# Reshaping a nanobody against a CheY-like receiver domain

The target is a CheY chemotaxis protein or CheY-like receiver domain from Pseudomonadota: MASPAKALNGLRILVVEDNFLAAEVIRVVLEDNGYTVVGPVGRVDDGVRLAEAEALDGAVLDVNLNGDRCFPIAETLRGRGVPFMFLTGYDSSSIPAELRDTQRLGKPILEQQLIDAIGDLLAG

The starting binder is a 122-residue nanobody: QVQLQESGGGLVQAGGSLRLSCAASGTISSIDNGGWYRQAPGKEREFVATILSDGITAYADSVKGRFTISRDNAKNTVYLQMNSLKPEDTAVYYCAVEVPLSRGGGYKKFYWGQGTQVTVSS

Here is the predicted structure of the unmutated complex.
């Protein structure tokens, strides 16, 4: 497990992903690049709880969480002004109009694509 | 009922190599994601390596450049090639896999192996 001593910039990123090993990849990539990971968690209700309670600089949300949609988490983050991005699969599920301009990264996730996308997210 | 069988552990001198295998059996059609973790006595289980269904891999910093995770989908097996072993690599190594439960549903079930001992002597 990465220690807090490896968090170079200290920015806190919520990760919501229902696949344990996929969540581990995201966590490792973010921690290797100096971020502090909040979570990962795999359920919408856990994601909403963390989105409400934690100090966050950004979030990475899988759209499909075991058949549920991440949109309640996204609405919570939007209400707090926390930038977030979606991870999308191959399905063509519609994103609500109020979330349509949200940054997206298609699966499968390549390490450099995630790093670049997070940088873009936090710069804006 | 899915069972994971790790093999390939043992005693090796520093600088040596081992290849761990994790074969999944039982009521499965395929492995989706695979990984390896390890636990030294008195320490928490720590991440070693992951390989996703699309071939994307991630490694702990302590093993990058020395360890390689791979998979053989036809055999439902995940491998960990461990080169340039150090005494610090001594641990019980646990395989982890996610297995699809139903087609089209997207649900996956996570399984741990029972562990295999790796001991690296100086």
């Amino acid at each position: 497990m990465a220690s807090p001593a490896k968090a170079l910039n200290g920015l806190r990123i919520l990760v919501v992903e229902d696949n344990f090993l996929a969540a581990e990849v995201i966590r490792v990539v973010l921690e290797d690049n100096g971020y502090t990971v909040v979570g990962p968690v795999g359920r919408v209700d856990d994601g909403v709880r963390l989105a409400e309670a934690e100090a966050l600089d950004g979030a990475v949300l899988d759209v499909n969480l075991n058949g549920d949609r991440c949109f309640p988490i996204a609405e919570t983050l939007r209400g707090r002004g926390v930038p977030f991005m979606f991870l999308t699969g191959y399905d063509s599920s519609s994103i609500p109009a109020e979330l349509r301009d949200t940054q997206r990264l298609g699966k499968p996730i390549l390490e450099q694509q995630l790093i670049d996308a997070i940088g873009d997210l936090l710069a804006g | 009922q899915v069972q994971l069988q790790e093999s390939g552990g043992g005693l090796v001198q520093a600088g040596g190599s081992l290849r761990l295998s994790c074969a999944a059996s039982g009521t499965i059609s395929s492995i989706d994601n695979g990984g390896w973790y390890r636990q030294a006595p008195g320490k928490e289980r720590e991440f070693v390596a992951t390989i996703l269904s699309d071939g994307i891999t991630a490694y702990a910093d302590s093993v990058k450049g020395r360890f390689t995770i791979s998979r053989d989908n036809a055999k439902n097996t995940v491998y960990l090639q461990m080169n340039s072993l150090k005494p610090e690599d001594t641990a019980v190594y646990y395989c982890a896999v996610e297995v699809p439960l139903s087609r089209g549903g997207g649900y996956k079930k996570f399984y741990w192996g029972q562990g295999t001992q790796v001991t690296v002597s100086s």

The site centres on a target helix bearing hydrophobic Phe20, Leu21, Ala22, Val25 and Val28, along with charged Glu24, Arg27 and Asp32. The target's loop residues Asn19, Pro108 and Ile109 and its helical Glu111 complete the surface. Numbering runs sequentially along each chain and follows no antibody scheme.

All structures and effects on binding here are computed, not measured, and reflect how a prediction judges the interface. Each variant is made from the best design so far, called the template, and compared with it.

## Variant 1: Phe110Leu

Q: What does Phe110Leu do in the binder's CDR3 loop?

A: Predicted affinity rises. Phenylalanine rests against target Phe20 and Leu21. Leucine keeps only the Phe20 contact, but the binder's framework Trp112 now reaches Phe20 too. The smaller hydrophobic side chain may let the two share that ring. This variant becomes the template.

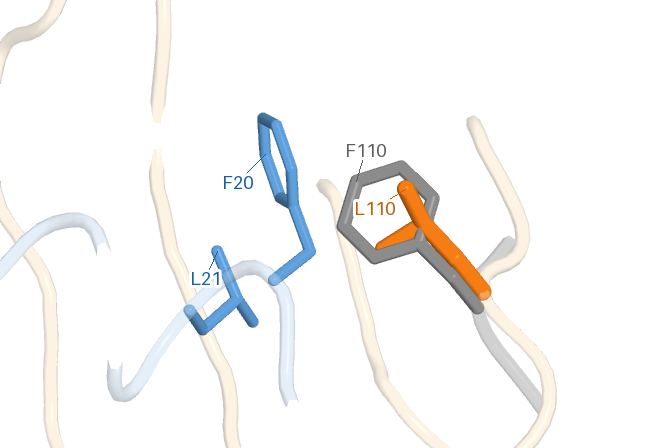
Phe110Leu beside target Phe20 and Leu21, with the old side chain in gray, the new one in orange and target residues in blue. In every panel, a dashed line is a polar contact in that particular model; the text goes by what most predictions agree on, which may be fewer bonds.

## Variant 2: Tyr107Thr and Leu110Trp

Q: What happens when CDR3 takes Tyr107Thr and Leu110Trp together?

A: The variant is expected to be a much weaker binder. In the template, binder Tyr107 touches target Asn66 and binder Leu110 touches target Phe20. The variant cannot be placed reliably on the target, so its contacts are unknown. Crowding by tryptophan and loss of the tyrosine ring are both plausible causes.

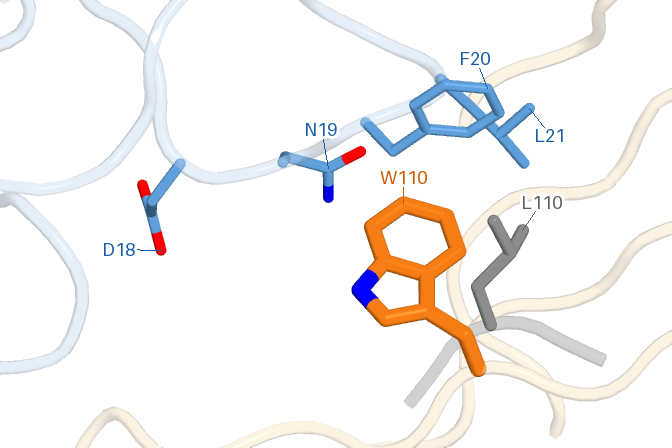
Leu110Trp with target Asp18, Asn19, Phe20 and Leu21.

## Variant 3: Glu98Asp

Q: What comes of shortening an acidic CDR3 side chain through Glu98Asp?

A: Predicted affinity stays about the same. Glutamate hydrogen-bonds to the backbone of target Phe20 and Leu21, whereas aspartate bonds to target Asn19. Binder Asn33 also gains a bond to Asn19, binder Lys108 loses its packing there, and binder Leu110 picks up target Leu21. The gains and losses appear to cancel, and the template is unchanged.

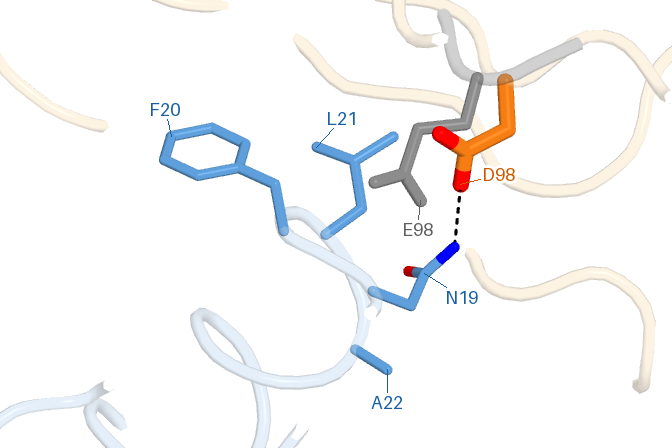
Glu98Asp next to target Asn19, Phe20, Leu21 and Ala22.

## Variant 4: Asp54Gly and Glu98Asp

Q: How does Glu98Asp fare alongside Asp54Gly in CDR2?

A: This variant is predicted to bind more tightly. Binder Asp54 lies against target Pro108, which glycine only grazes. Binder Asp98 and Asn33 again bond to target Asn19, while binder Ile56 trades target Pro108 for Val25 and binder Phe47 gains target Glu24. Since Glu98Asp alone is neutral, glycine seems to contribute, perhaps by letting CDR2 settle against the helix. Both substitutions carry forward.

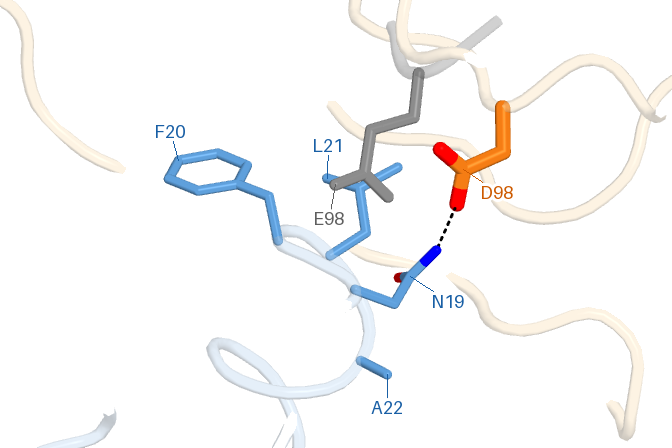
The Glu98Asp substitution of this pair, with target Asn19 through Ala22.

## Variant 5: Leu52Ile and Gly54Tyr

Q: What follows from Leu52Ile and Gly54Tyr, both in CDR2?

A: Predicted affinity falls sharply. Binder Leu52 covers target Leu21, Ala22 and Val25, but isoleucine, which branches closer to the backbone, holds only Val25. Tyrosine reaches target Lys107 and Pro108, while binder Phe47 and Ile56 lose target Glu24 and Glu111, respectively. The added loop contact apparently cannot make up for poorer coverage of the helix.

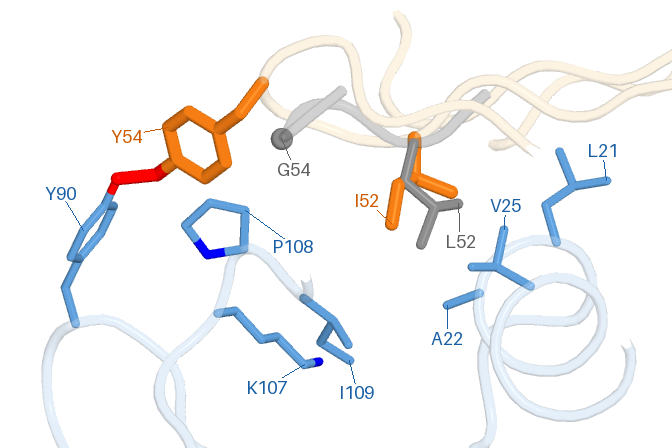
Leu52Ile and Gly54Tyr among target Leu21, Ala22, Val25, Lys107 and Pro108.

## Variant 6: Ile56Leu and Pro100Arg

Q: What is the effect of Ile56Leu in CDR2 with Pro100Arg in CDR3?

A: Predicted affinity increases. Leucine keeps isoleucine's contacts with target Val25 and Glu111 and adds Ile109, suggesting a better hydrophobic fit between helix and loop. Neither proline nor arginine at binder position 100 makes lasting contact with the target, though an indirect effect remains possible. Both substitutions join the template.

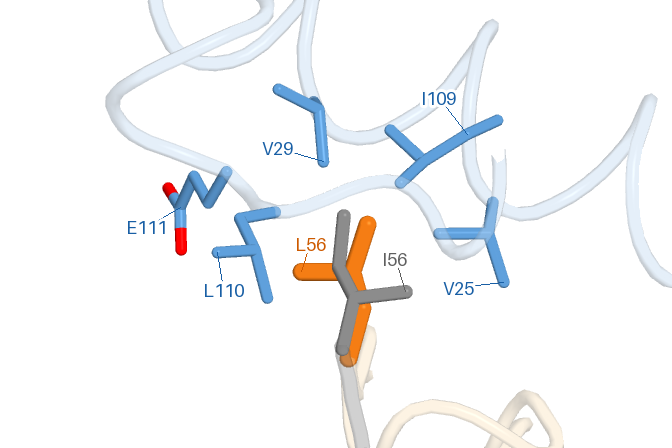
Ile56Leu with target Val25, Ile109 and Glu111.

## Variant 7: Gly54Tyr and Arg100Pro

Q: What if Gly54Tyr is paired with the reversion Arg100Pro?

A: The result is expected to be a weaker binder. Where glycine only brushes target Pro108, tyrosine lies against Lys107, Pro108 and Ile109, and binder Leu56 loses its hold on Ile109. Binder position 100 still has no steady partner. Tyrosine may displace a useful contact, but its effect cannot be separated from the reversion.

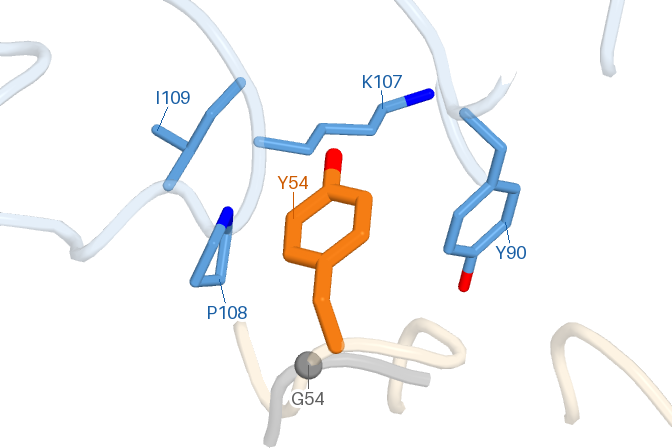
Gly54Tyr near target Tyr90, Lys107, Pro108 and Ile109.

## Variant 8: Lys108Ala

Q: How does the design respond to Lys108Ala in CDR3?

A: Predicted affinity is essentially unchanged. Lysine only skims target Asn19, and alanine makes no consistent contact, so this side chain seems to contribute little. The template keeps its lysine.

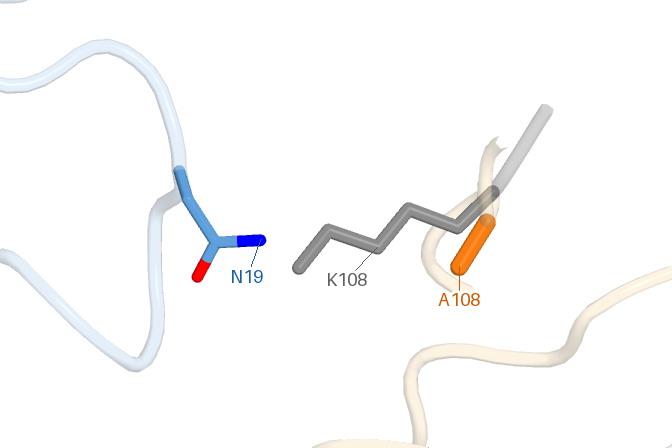
Lys108Ala with target Asn19.

## Variant 9: Gly35Leu

Q: What does adding a side chain in CDR1 through Gly35Leu do?

A: The variant is predicted to bind far more weakly. Glycine sits just within reach of target Leu21, and with leucine no dependable arrangement of the complex emerges. A likely explanation is that glycine leaves room needed by target Leu21 or by neighbouring binder side chains.

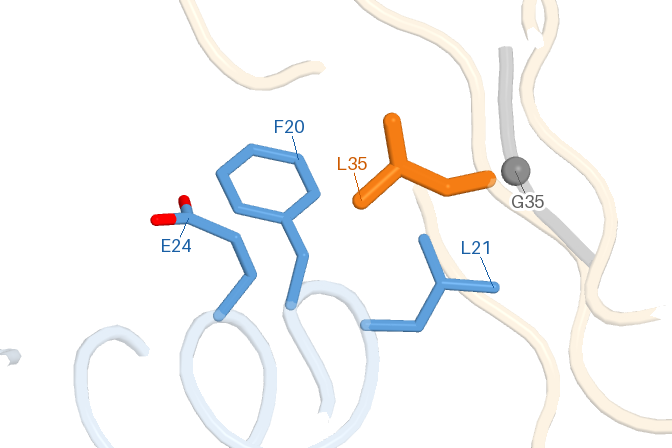
Gly35Leu with target Phe20, Leu21 and Glu24.

## Variant 10: Leu52Tyr

Q: What happens when Leu52Tyr puts an aromatic ring into CDR2?

A: Predicted affinity decreases steeply. Tyrosine retains leucine's contacts with target Ala22 and Val25 and extends to Pro108 and Ile109. However, binder Thr50 loses target Leu21, and binder Phe47 loses target Glu24. The ring may prop the binder away from the helix, so touching more residues need not mean fitting better.

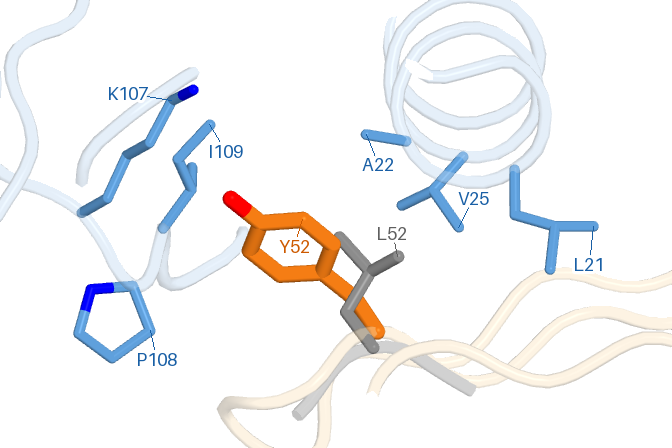
Leu52Tyr among target Leu21, Ala22, Val25, Pro108 and Ile109.

## Variant 11: Leu52Asp and Leu56Gly

Q: How do Leu52Asp and Leu56Gly act together in CDR2?

A: A much weaker binder is expected. Between them, the template's two leucines cover target Ala22, Val25, Ile109 and Glu111. The variant has no trustworthy placement, but putting a charge against this largely hydrophobic patch while deleting a nearby side chain probably removes much of the packing.

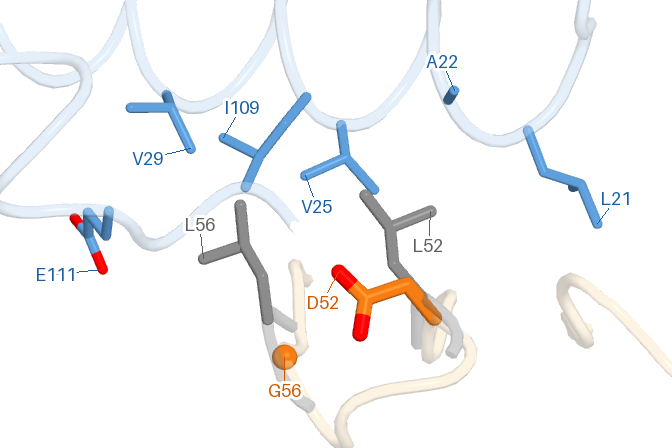
Leu52Asp and Leu56Gly overlaid on the template's pose, with target Ala22, Val25, Ile109 and Glu111.

## Variant 12: Asp98Glu

Q: What does the CDR3 reversion Asp98Glu do in the current template?

A: Predicted affinity falls. Glutamate regains its hydrogen bonds to the backbone of target Phe20 and Leu21, but the bonds from binder positions 98 and 33 to target Asn19 disappear. The opposite swap is neutral in variant 3, so aspartate's advantage seems to depend on the other substitutions now present.

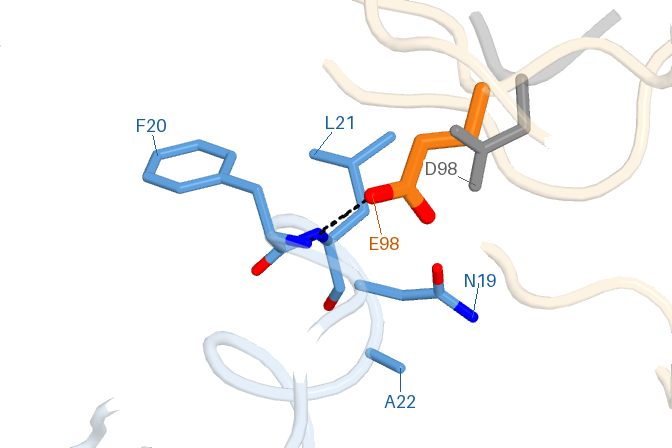
Asp98Glu beside target Asn19, Phe20, Leu21 and Ala22.

## Variant 13: Asn33Leu and Leu110Val

Q: What results from Asn33Leu in CDR1 with Leu110Val in CDR3?

A: This variant is predicted to bind much more weakly. Binder Leu33 touches target Asn19, Leu21 and Ala22 but cannot supply asparagine's hydrogen bond to Asn19. Valine still meets target Phe20 and Leu21. Binder Tyr37 loses its bond to target Glu24, and binder Phe47 and Leu52 lose target Val28 and Ala22, respectively, suggesting a shift along the whole helix.

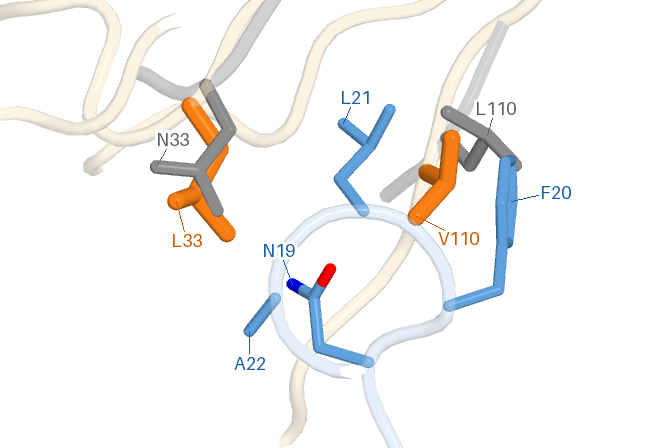
Asn33Leu and Leu110Val with target Asn19 through Ala22.

## Variant 14: Asn33Ser and Leu110Asn

Q: What do Asn33Ser and Leu110Asn do at the same positions?

A: Predicted affinity decreases greatly. Serine preserves the bond to target Asn19 and the contact with Leu21, but binder Asn110 leaves target Leu21 and scarcely reaches Phe20. New hydrogen bonds link binder Asp32 to target Asn19 and binder Asp98 to the target's Leu21 backbone. They apparently do not replace the lost hydrophobic cover, although neither substitution is tested alone.

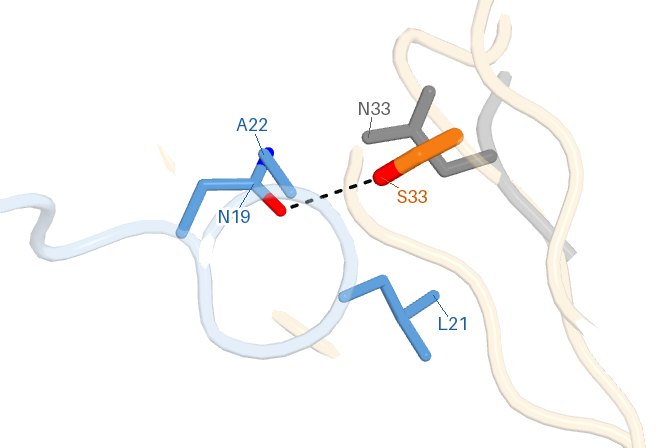
Asn33Ser near target Asn19, Leu21 and Ala22.

## Variant 15: Leu56Gly and Lys108His

Q: How does Leu56Gly in CDR2 combine with Lys108His in CDR3?

A: The variant is predicted to bind more weakly. Histidine turns lysine's faint contact with target Asn19 into a hydrogen bond. Glycine gives up leucine's packing against target Val25, Ile109 and Glu111, merely grazing target Ile109 and Leu110, and binder Phe47 loses target Glu24. The lost packing probably outweighs the new bond.

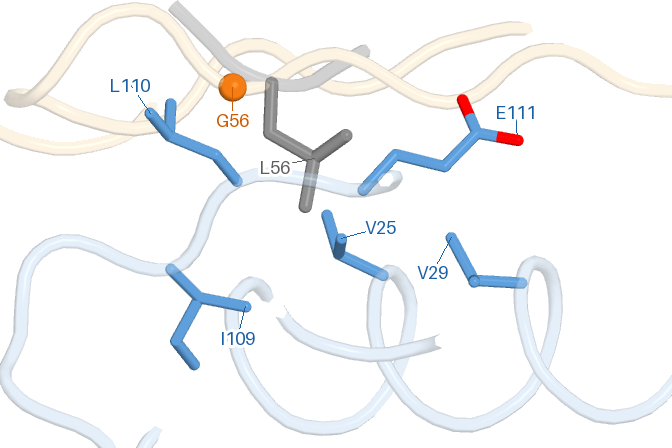
Leu56Gly with target Val25, Ile109, Leu110 and Glu111.

## Variant 16: Asn33Asp and Leu56Val

Q: What is the outcome of Asn33Asp in CDR1 with Leu56Val in CDR2?

A: Predicted affinity falls a long way. Aspartate keeps target Leu21 but loses the bond to Asn19, and its charge may repel binder Asp98. The shorter valine touches target Leu110 instead of Val25, Ile109 and Glu111. Binder Tyr37 and Phe47 also lose target Leu21 and Glu24, respectively. Either substitution could be responsible.

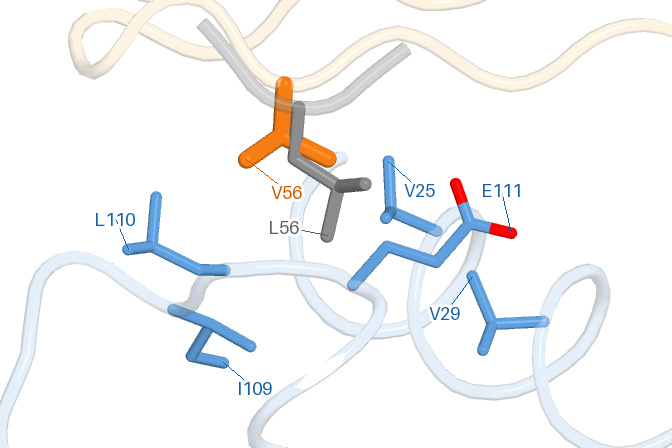
Leu56Val beside target Val25, Ile109, Leu110 and Glu111.

## Variant 17: Gly34Trp and Ala96Ile

Q: What happens with Gly34Trp in CDR1 and Ala96Ile in CDR3?

A: The variant is expected to be a far weaker binder. Both original residues lightly touch target Leu21. Tryptophan does no more than that, while isoleucine packs against it. Binder Tyr37 loses both its contact with target Leu21 and its bond to Glu24, suggesting that the added bulk disturbs the framework's fit.

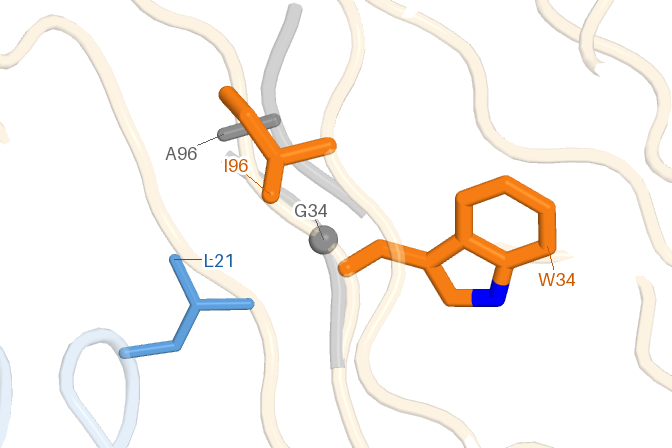
Gly34Trp and Ala96Ile with target Leu21.

## Variant 18: Thr57Ala and Tyr59Phe

Q: What comes of removing two CDR2 hydroxyl groups through Thr57Ala and Tyr59Phe?

A: Predicted affinity rises. Binder position 57 has no steady target contact before or after, and either ring at binder position 59 only brushes target Val28. The contacts do not explain the gain. Both substitutions are kept.

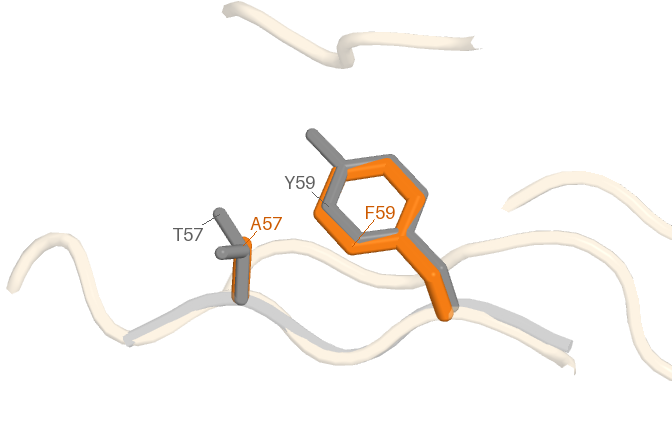
Thr57Ala and Tyr59Phe, with no target residue close enough to be drawn.

## The final design

Variant 18 is the best overall, carrying Asp54Gly, Ile56Leu, Thr57Ala, Tyr59Phe, Glu98Asp, Pro100Arg and Phe110Leu. It is predicted to bind far more tightly than the starting nanobody, and its interface is modelled with confidence.

Its sequence is: QVQLQESGGGLVQAGGSLRLSCAASGTISSIDNGGWYRQAPGKEREFVATILSGGLAAFADSVKGRFTISRDNAKNTVYLQMNSLKPEDTAVYYCAVDVRLSRGGGYKKLYWGQGTQVTVSS

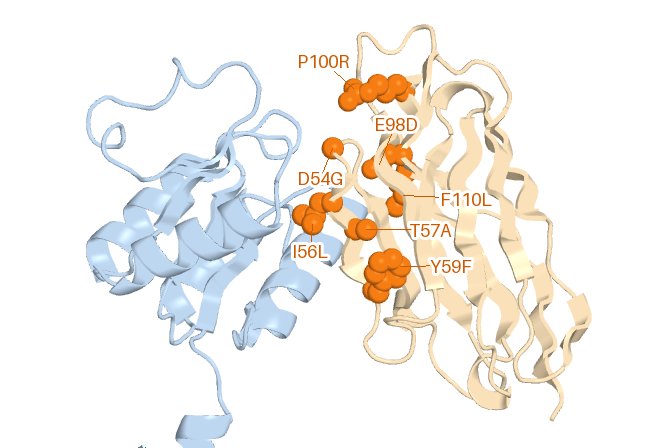
The final complex, with the target in pale blue, the binder in pale orange and side chains that differ from the start as orange spheres.

## What this target wants from a binder

The predictions favor medium-sized hydrophobic side chains along the target helix. Binder Leu110 covers target Phe20 and Leu21, helped at Phe20 by binder Trp112. Binder Leu52 covers target Ala22 and Val25, and binder Leu56 spans target Val25, Ile109 and Glu111. At the helix's start, the favored arrangement has short polar side chains, binder Asn33 and Asp98, both hydrogen-bonded to target Asn19.

Binder Tyr37, Phe47, Thr50 and Ala58 also line the helix, with Tyr37 bonding to target Glu24, while binder Lys64 forms a salt bridge with target Asp32. These positions are never varied, so their alternatives are unknown.

The predictions favor keeping binder positions 34, 35, 54 and 96 small, though only position 35 is tested alone. They disfavor tyrosine at binder position 52, as well as the combinations that make the three leucines shorter, polar or much bulkier. Above all, they argue against adding a contact or hydrogen bond at the cost of hydrophobic packing on the helix.